Interviewer: The target is a CBS domain protein from Amycolatopsis.

Target sequence: MLVKDIAVNVPTVTVADPVAKAVRVMAVARLPGLIVVDNHGRPRIVLPGTQVLRLAVPGSYQEDPALARAVDEDHADRFWQELGDLTVGDCLPRQPVKPVTVPESATLLEAAALMARLHSPLLAVVVRDGTLSGAITLERLLTSLALAGFGD

Starting binder sequence: NELEDLLDFLMYEIDEFKEVADEIMEFLEKNGGSSDSKFFKEIFESVEEMIETLEEVLEKVFNS

Modelled complex:
């Protein structure tokens, strides 16, 4: 069984999209991560969902003691407005990071090895020119392997 | 093997999502009742649904 046999269409975002939109897209689609694409539909980066969520949650600022402060209702309102202006691109590392991709012709075991090694709960499935054709989630891969008898 | 590694990763992801859910709940407890808390309530519910989905997968794999 190949990756293309179990790949699904998923919503994506671009670097220009607000972080709040990225969080909503991922949450509504129940995705464990998010694929950021360029203007040509090629994966730019695959973000683990917990990283995306932690960018939007004020508790993430507690890791920098100079930024940590008590949050009240008025402060939360202003914080969220400032977060609403933040784009996906603002949160990406400046140095290039290779997206976690797999070709359509990969086997499920190759995908599983890659997913576990890179600690990415989502793989971007690409065609020969690098264009996104679908995605493989951790839960779908595990379910497919179990049904194929690898987990029996 | 690859399946065991992937199951270990699934369990790790479940724990990570639970940590994020706890962070959101703590924020909501301190700031509940504001109009902006609606977004975080929606996010919390979606994270809880994700955790449930991942735990169902874990159960299916262990029981298959």
């Amino acid at each position: 069984m190949l990756v293309k046999d179990i790949a699904v269409n998923v919503p994506t975002v671009t670097v220009a999209d607000p972080v709040a939109k990225a969080v909503r897209v991922m949450a509504v689609a129940r995705l464990p991560g998010l694929i950021v694409v360029d203007n040509h539909g090629r994966p730019r980066i695959v973000l683990p969902g917990t990283q995306v969520l932690r960018l939007a949650v004020p508790g993430s600022y507690q890791e920098d003691p100079a930024l940590a402060r008590a949050v009240d209702e008025d402060h939360a309102d202003r914080f969220w407005q400032e977060l609403g202006d933040l784009t996906v691109g603002d949160c990406l590392p400046r140095q290039p990071v290779k997206p976690v991709t797999v070709p359509e012709s990969a086997t499920l075991l190759e995908a599983a090895a890659l997913m576990a090694r890179l600690h990415s709960p989502l793989l971007a499935v690409v065609v020969r020119d690098g264009t996104l054709s679908g995605a493989i989630t951790l839960e779908r891969l595990l379910t497919s392997l179990a049904l194929a008898g690898f987990g029996d | 093997n690859e399946l065991e590694d992937l199951l270990d990763f699934l369990m790790y992801e479940i724990d990570e999502f639970k940590e994020v859910a706890d962070e959101i709940m703590e924020f909501l407890e301190k700031n509940g009742g504001s109009s902006d808390s609606k977004f975080f309530k929606e996010i919390f519910e979606s994270v809880e649904e994700m955790i449930e989905t991942l735990e169902e997968v874990l159960e299916k794999v262990f029981n298959s």

Every structure and binding outcome here is computed, not measured.

Can you tell me how binding shifts, if at all, with tyrosines in place of the binder's Leu10 and Val47?

Designer: It shifts sharply downward in the prediction, so the starting design remains the current lead. Leu10 rests against the target's Leu138 and Leu142, and Val47 against its Leu53. Tyrosine may be too bulky at either site, but the variant has no reliable placement to check.

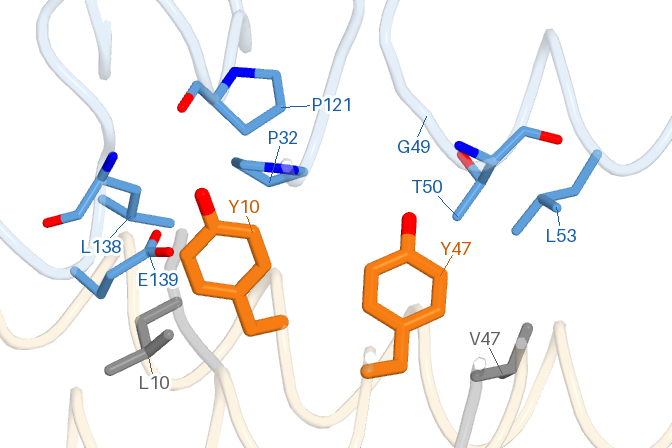
Tyrosines in place of Leu10 and Val47, overlaid on the earlier pose near target Leu53 and Leu138, with old side chains gray, new ones orange and target residues blue. Each close-up shows one of several predicted models, with close polar atoms joined by dashes; only those that persist from model to model count as bonds in the text.

Interviewer: Judge phenylalanine in place of Leu6 with aspartate in place of Glu19: does binding drop?

Designer: Yes, predicted binding drops. Leu6 nestles among the target's Ala112, Met115, Ala116, Leu138, Leu141 and Leu142, while Glu19 forms a salt bridge with its Arg54. A ring might crowd that pocket, or the shorter acid might fall short; the variant's position is uncertain.

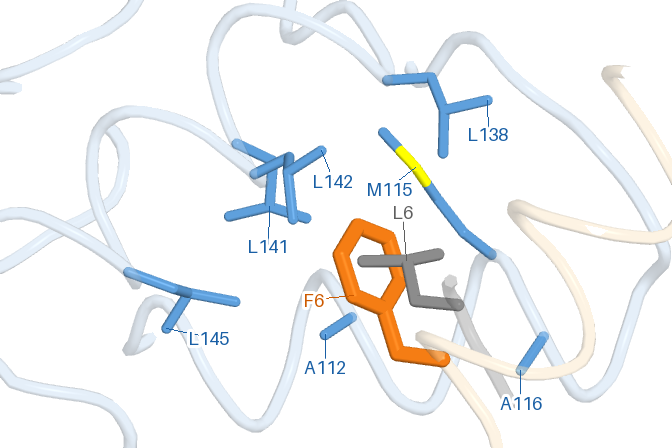
Phenylalanine in place of Leu6, with target Met115, Leu138 and Leu142.

Interviewer: In what direction, if any, would leucine in place of Phe39 move binding?

Designer: Downward, as modelled. Phe39, on the binder's second helix, lies against the target's Val23, Arg24 and Trp80. No dependable complex emerges with leucine, which suggests that being hydrophobic is not enough here without the broad, flat ring.

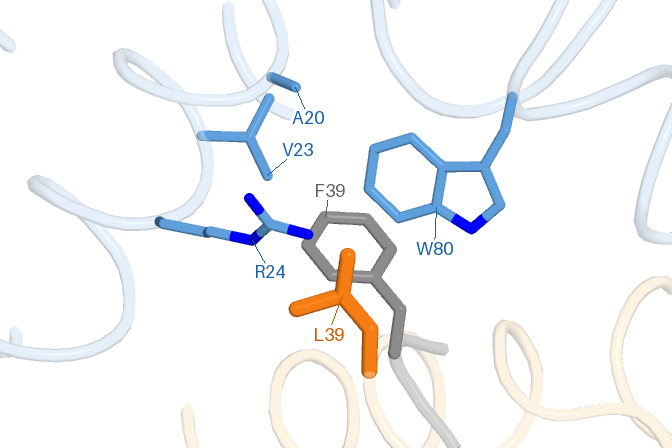
Leucine in place of Phe39, with target Val23, Arg24 and Trp80.

Interviewer: Rate phenylalanine in place of Ile24 with valine in place of Phe39.

Designer: Very harmful to predicted binding, with no clear docking. Ile24, on the first helix, touches the target's Val57. The pair adds bulk there and removes the ring beside target Trp80, and either could contribute.

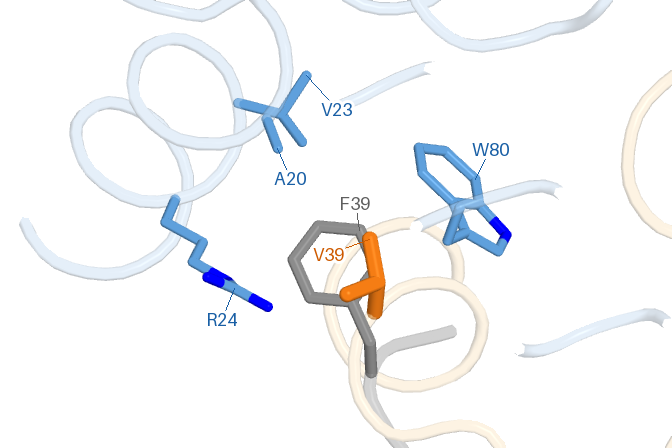
Valine in place of Phe39, with target Val23, Arg24 and Trp80.

Interviewer: How does binding shift, if at all, with tyrosine in place of Val20?

Designer: It is predicted to fall steeply. Val20 sits on the first helix against the target's Thr50, Leu53 and Arg54. The variant cannot be placed with confidence, and I infer that a space suited to valine cannot hold a large ring.

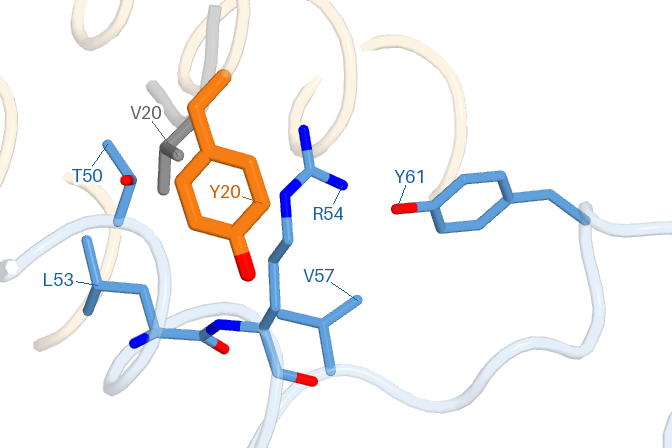
Tyrosine in place of Val20, with target Thr50, Leu53 and Arg54.

Interviewer: Judge valine in place of Phe17 with isoleucine in place of Phe39: does binding drop?

Designer: Yes, it drops in the model. Phe17 covers the target's Pro32, Gly49, Thr50 and Leu53. Both changes trade rings for smaller, branched side chains that probably cover less surface, though the new arrangement is unresolved.

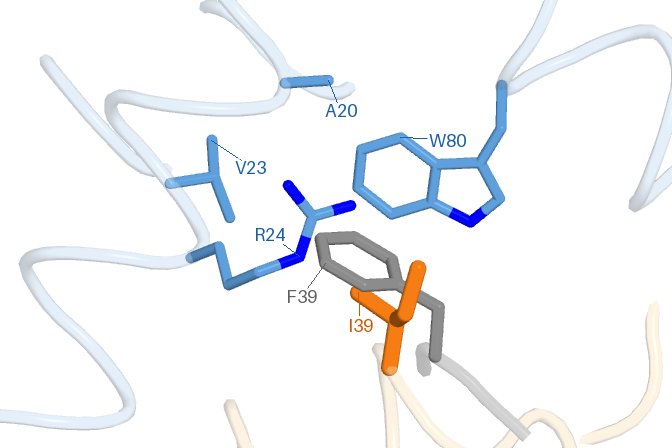
Isoleucine in place of Phe39, with target Val23, Arg24 and Trp80.

Interviewer: Which way, if any, would tyrosine in place of Phe40 move binding?

Designer: Upward, by prediction, and this becomes the current lead. Tyrosine keeps phenylalanine's contact with the target's Trp80, and also touches its Ala56 and hydrogen-bonds to that residue's backbone. The hydroxyl likely helps because it finds a partner while the ring stays packed. An unfavorable approach between binder Asp36 and target Asp77 also disappears.

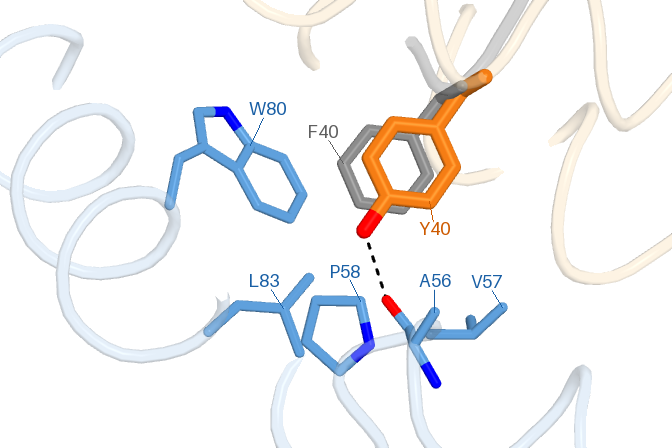
Tyrosine in place of Phe40, with target Ala56 and Trp80.

Interviewer: Rate arginine in place of Phe39.

Designer: Harmful, the prediction says. In the current lead, Phe39 meets the target's Ala20, Val23 and Arg24; arginine reaches only its Trp80. A flexible, positive side chain seems ill suited to a largely nonpolar patch bordered by another arginine.

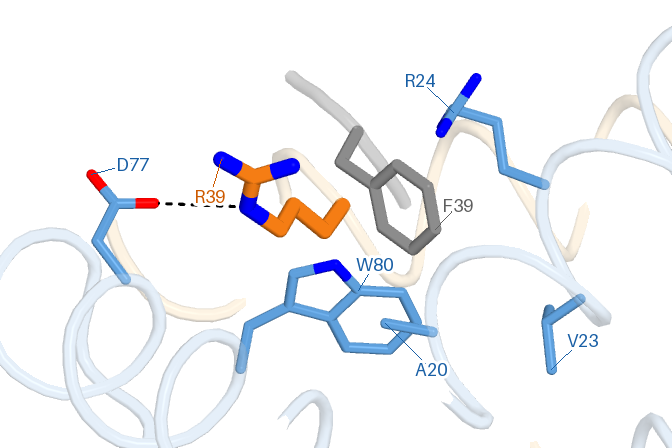
Arginine in place of Phe39, with target Ala20, Val23, Arg24 and Trp80.

Interviewer: Can you tell me how binding shifts, if at all, with aspartate in place of Leu6?

Designer: Far downward in the model, leaving no trustworthy pose. Leu6 fills the hydrophobic pocket around the target's Met115 and Leu138. Aspartate would fill less of it and pay the cost of taking a charge out of water.

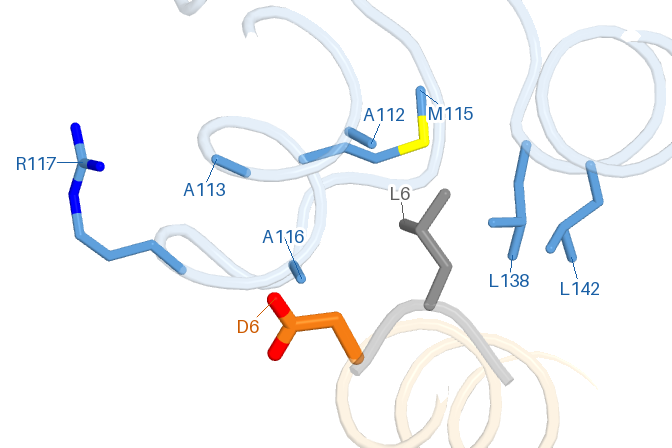
Aspartate in place of Leu6, overlaid on the earlier pose near target Met115, Leu138 and Leu142.

Interviewer: Judge arginine in place of Glu23 with methionine in place of the binder's Val57: does binding drop?

Designer: Yes, computed binding drops sharply. Glu23 pairs with the target's Arg54, and Val57 touches its Glu139 and Leu142. Reversing the charge could turn attraction into repulsion, but the placement is unreliable and the longer methionine may share the blame.

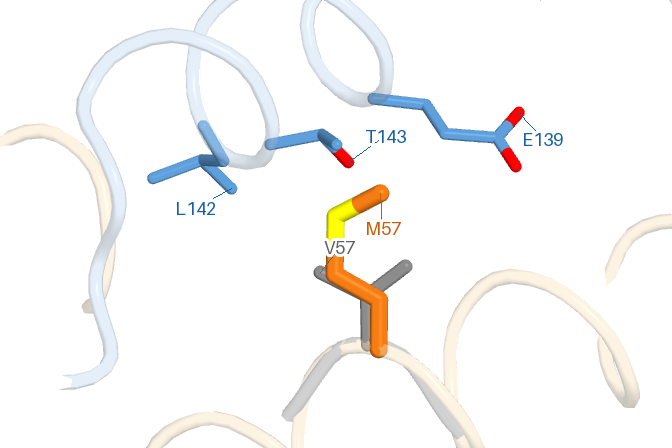
Methionine in place of binder Val57, with target Glu139, Leu142 and Thr143.

Interviewer: In what direction, if any, would tyrosine in place of Phe9 move binding?

Designer: Downward, as predicted. Both rings contact the target's Met115, His119, Ser120, Pro121 and Leu138. Tyrosine adds a hydrogen bond to the His119 backbone, and binder Tyr12 now touches that histidine too. These contacts don't explain the loss, but they show that an extra hydrogen bond guarantees nothing.

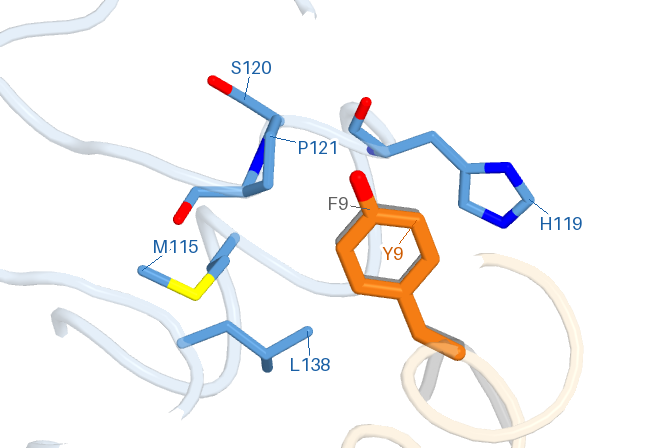
Tyrosine in place of Phe9, with target Met115, His119 and Pro121.

Interviewer: Rate threonine in place of Glu16 with leucine in place of Tyr40.

Designer: Harmful to expected binding. Threonine trades a salt bridge with the target's Arg54 for contact with its Thr50. Leucine still meets target Trp80 but loses both the packing and the hydrogen bond at Ala56. This trial cannot separate those losses.

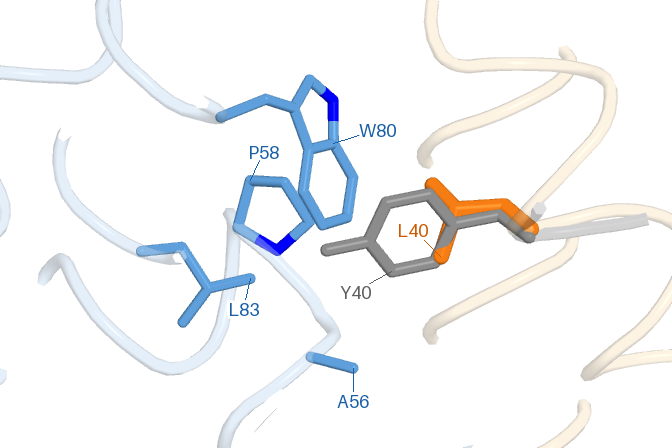
Leucine in place of Tyr40, with target Ala56 and Trp80.

Interviewer: How does binding shift, if at all, with methionine in place of Leu3 and threonine in place of the binder's Val57?

Designer: It shifts upward in the prediction, and both join the current lead. Leu3 only grazes the target, whereas methionine settles against its Leu145, Ala146 and Gly151. Threonine keeps target Glu139 but gives up Leu142, which binder Val61 now contacts. Methionine's reach may help, as may a polar threonine beside an acid. The gain comes despite binder Asp36 nearing target Asp77 again.

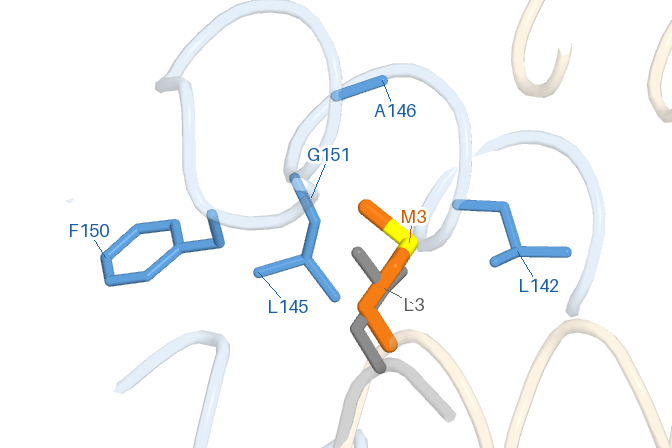
Methionine in place of Leu3, with target Leu145, Ala146 and Gly151.

Interviewer: Judge methionine in place of Asn31 with glutamate in place of Val61: does binding drop?

Designer: No, predicted binding climbs, and the current lead takes both. Asn31 lies against the target's Ala76, and Val61 against its Leu142 and Ala146, yet their replacements only brush the surface. The benefit may be indirect: binder Phe27 gains target Ala76 and Phe79, and binder Met3 gains target Leu142, although binder Met50 loses target Pro32.

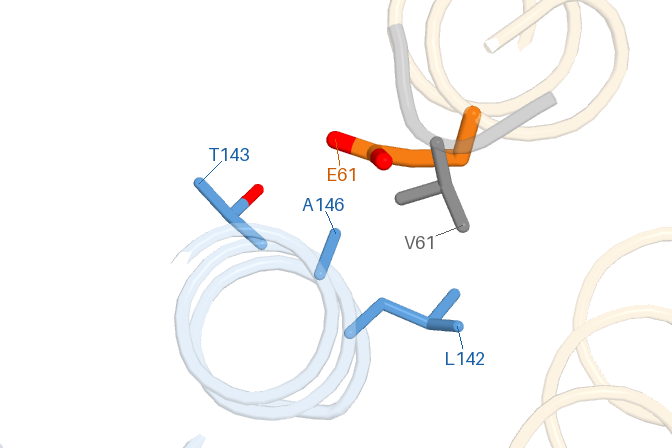
Glutamate in place of Val61, with target Leu142, Thr143 and Ala146.

Interviewer: Which way, if any, would tyrosine in place of Phe9 with serine in place of Phe39 move binding?

Designer: Far downward, as modelled, with no settled pose. Tyrosine beside the target's His119 is already unfavorable alone in an earlier trial. Small, polar serine probably compounds that by giving up the ring's packing against target Ala20, Val23, Arg24 and Trp80.

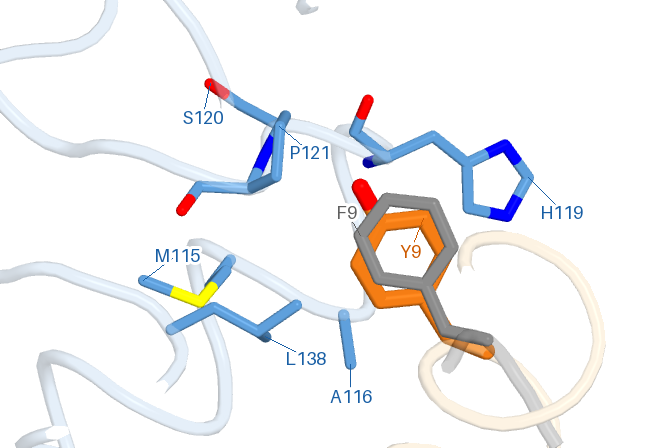
Tyrosine in place of Phe9, with target His119, Ser120 and Pro121.

Interviewer: Rate leucine in place of Phe39 with histidine in place of Thr57.

Designer: Very harmful, by prediction. Leucine retains the target's Trp80 but loses its Ala20, Val23 and Arg24. Histidine keeps target Glu139 and adds a hydrogen bond to Thr143, while binder Met3 loses target Leu142. The lost packing fits leucine's earlier result, though histidine may add to the cost.

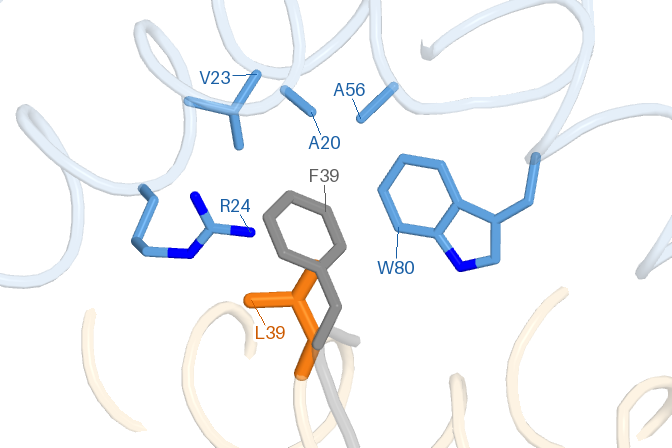
Leucine in place of Phe39, with target Ala20, Val23, Arg24 and Trp80.

Interviewer: Can you tell me how binding shifts, if at all, with leucine in place of Met3 and valine in place of Ile43?

Designer: Computed binding shifts downward. Met3 spans the target's Leu142, Leu145, Ala146 and Gly151, while leucine meets only its Phe150. Valine keeps target Val23 but loses Arg24 and Ala27. Both shorter side chains seem to reach less well. Binder Phe27 also leaves target Ala76, and binder Asp36 loses its hydrogen bond to target Trp80.

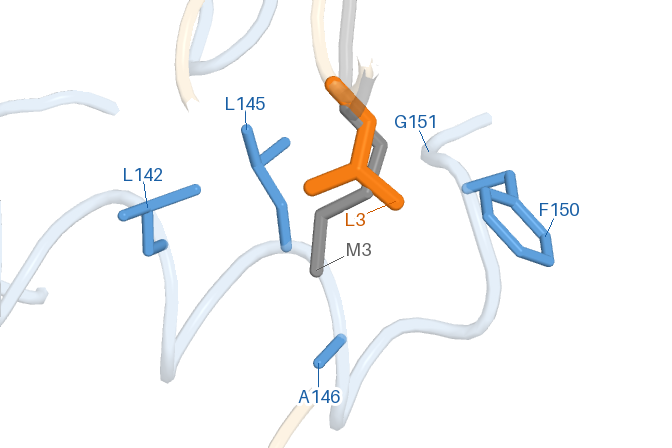
Leucine in place of Met3, with target Leu142, Leu145 and Phe150.

Interviewer: Judge serine in place of Phe9 with glutamine in place of Thr53: does binding drop?

Designer: Yes, it is predicted to drop steeply, with no convincing complex. Phe9 fills the site around the target's Met115 and Pro121, whereas Thr53 merely skims its Arg30. Losing the ring is a plausible cause, but this trial doesn't isolate it.

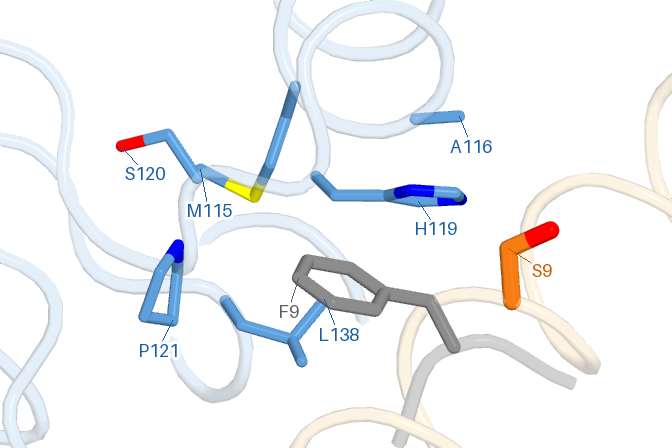
Serine in place of Phe9, overlaid on the earlier pose near target Met115, His119 and Pro121.

Interviewer: In what direction, if any, would glutamine in place of Phe17 with glycine in place of Asp36 move binding?

Designer: Far downward in the prediction. Glutamine keeps the target's Thr50 but loses its Pro32, Gly49 and Leu53. Glycine removes the like charge near target Asp77, but also the hydrogen bond and most contact with Trp80, and it may loosen the binder's second helix. Either change could matter.

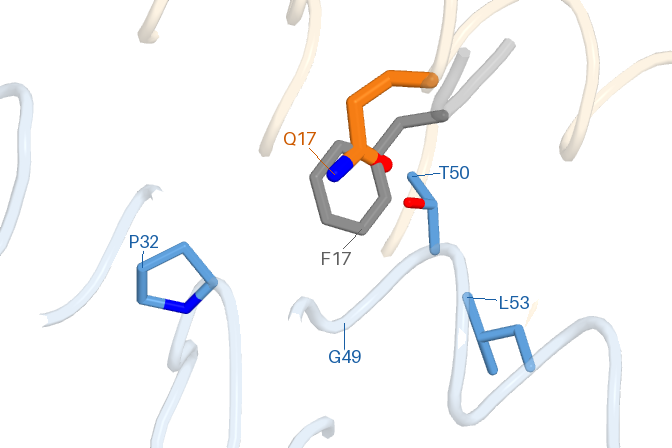
Glutamine in place of Phe17, with target Pro32, Gly49, Thr50 and Leu53.

Interviewer: Which design comes out best overall?

Designer: The one with methionine in place of Leu3 and of Asn31, tyrosine in place of Phe40, threonine in place of Val57 and glutamate in place of Val61. It is predicted to bind far better than the start, with a confidently modelled interface.

Final sequence: NEMEDLLDFLMYEIDEFKEVADEIMEFLEKMGGSSDSKFYKEIFESVEEMIETLEETLEKEFNS

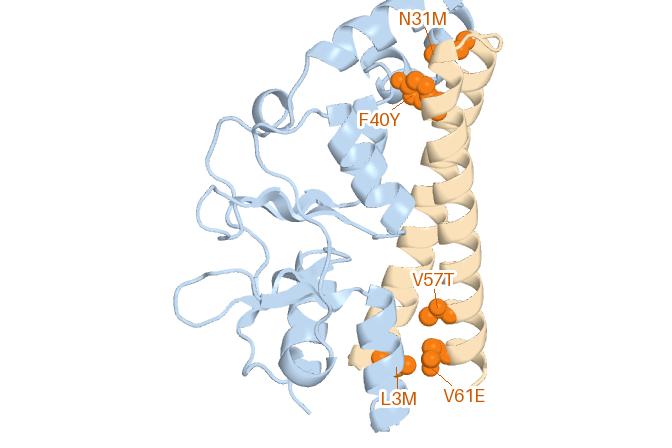
The final complex, with the target pale blue, the binder pale orange and side chains that differ from the start as orange spheres.

Interviewer: What does this target want from a binder?

Designer: The predictions favor closely fitted hydrophobic side chains along both helices. On the first, that means leucine at 6 in the pocket around target Met115 and Leu138, phenylalanine at 9 beside target Pro121, and compact valine at 20 against target Leu53. On the second, they favor phenylalanine at 39, spanning target Val23 and Trp80, and tyrosine at 40, whose hydroxyl reaches the backbone of target Ala56.

Paired changes give less certain support to the binder's long Met3, aromatic Phe17 and branched Ile43, and to its glutamates at 16, 19 and 23 around target Arg54. Polar side chains are accommodated at binder positions 57 and 61.

The predictions disfavor an acid at binder position 6, a bulky ring at 20, a hydroxyl on the ring at 9, and every replacement tried at 39. A new hydrogen bond appears worthwhile only at some sites, and preserving the existing packing comes first.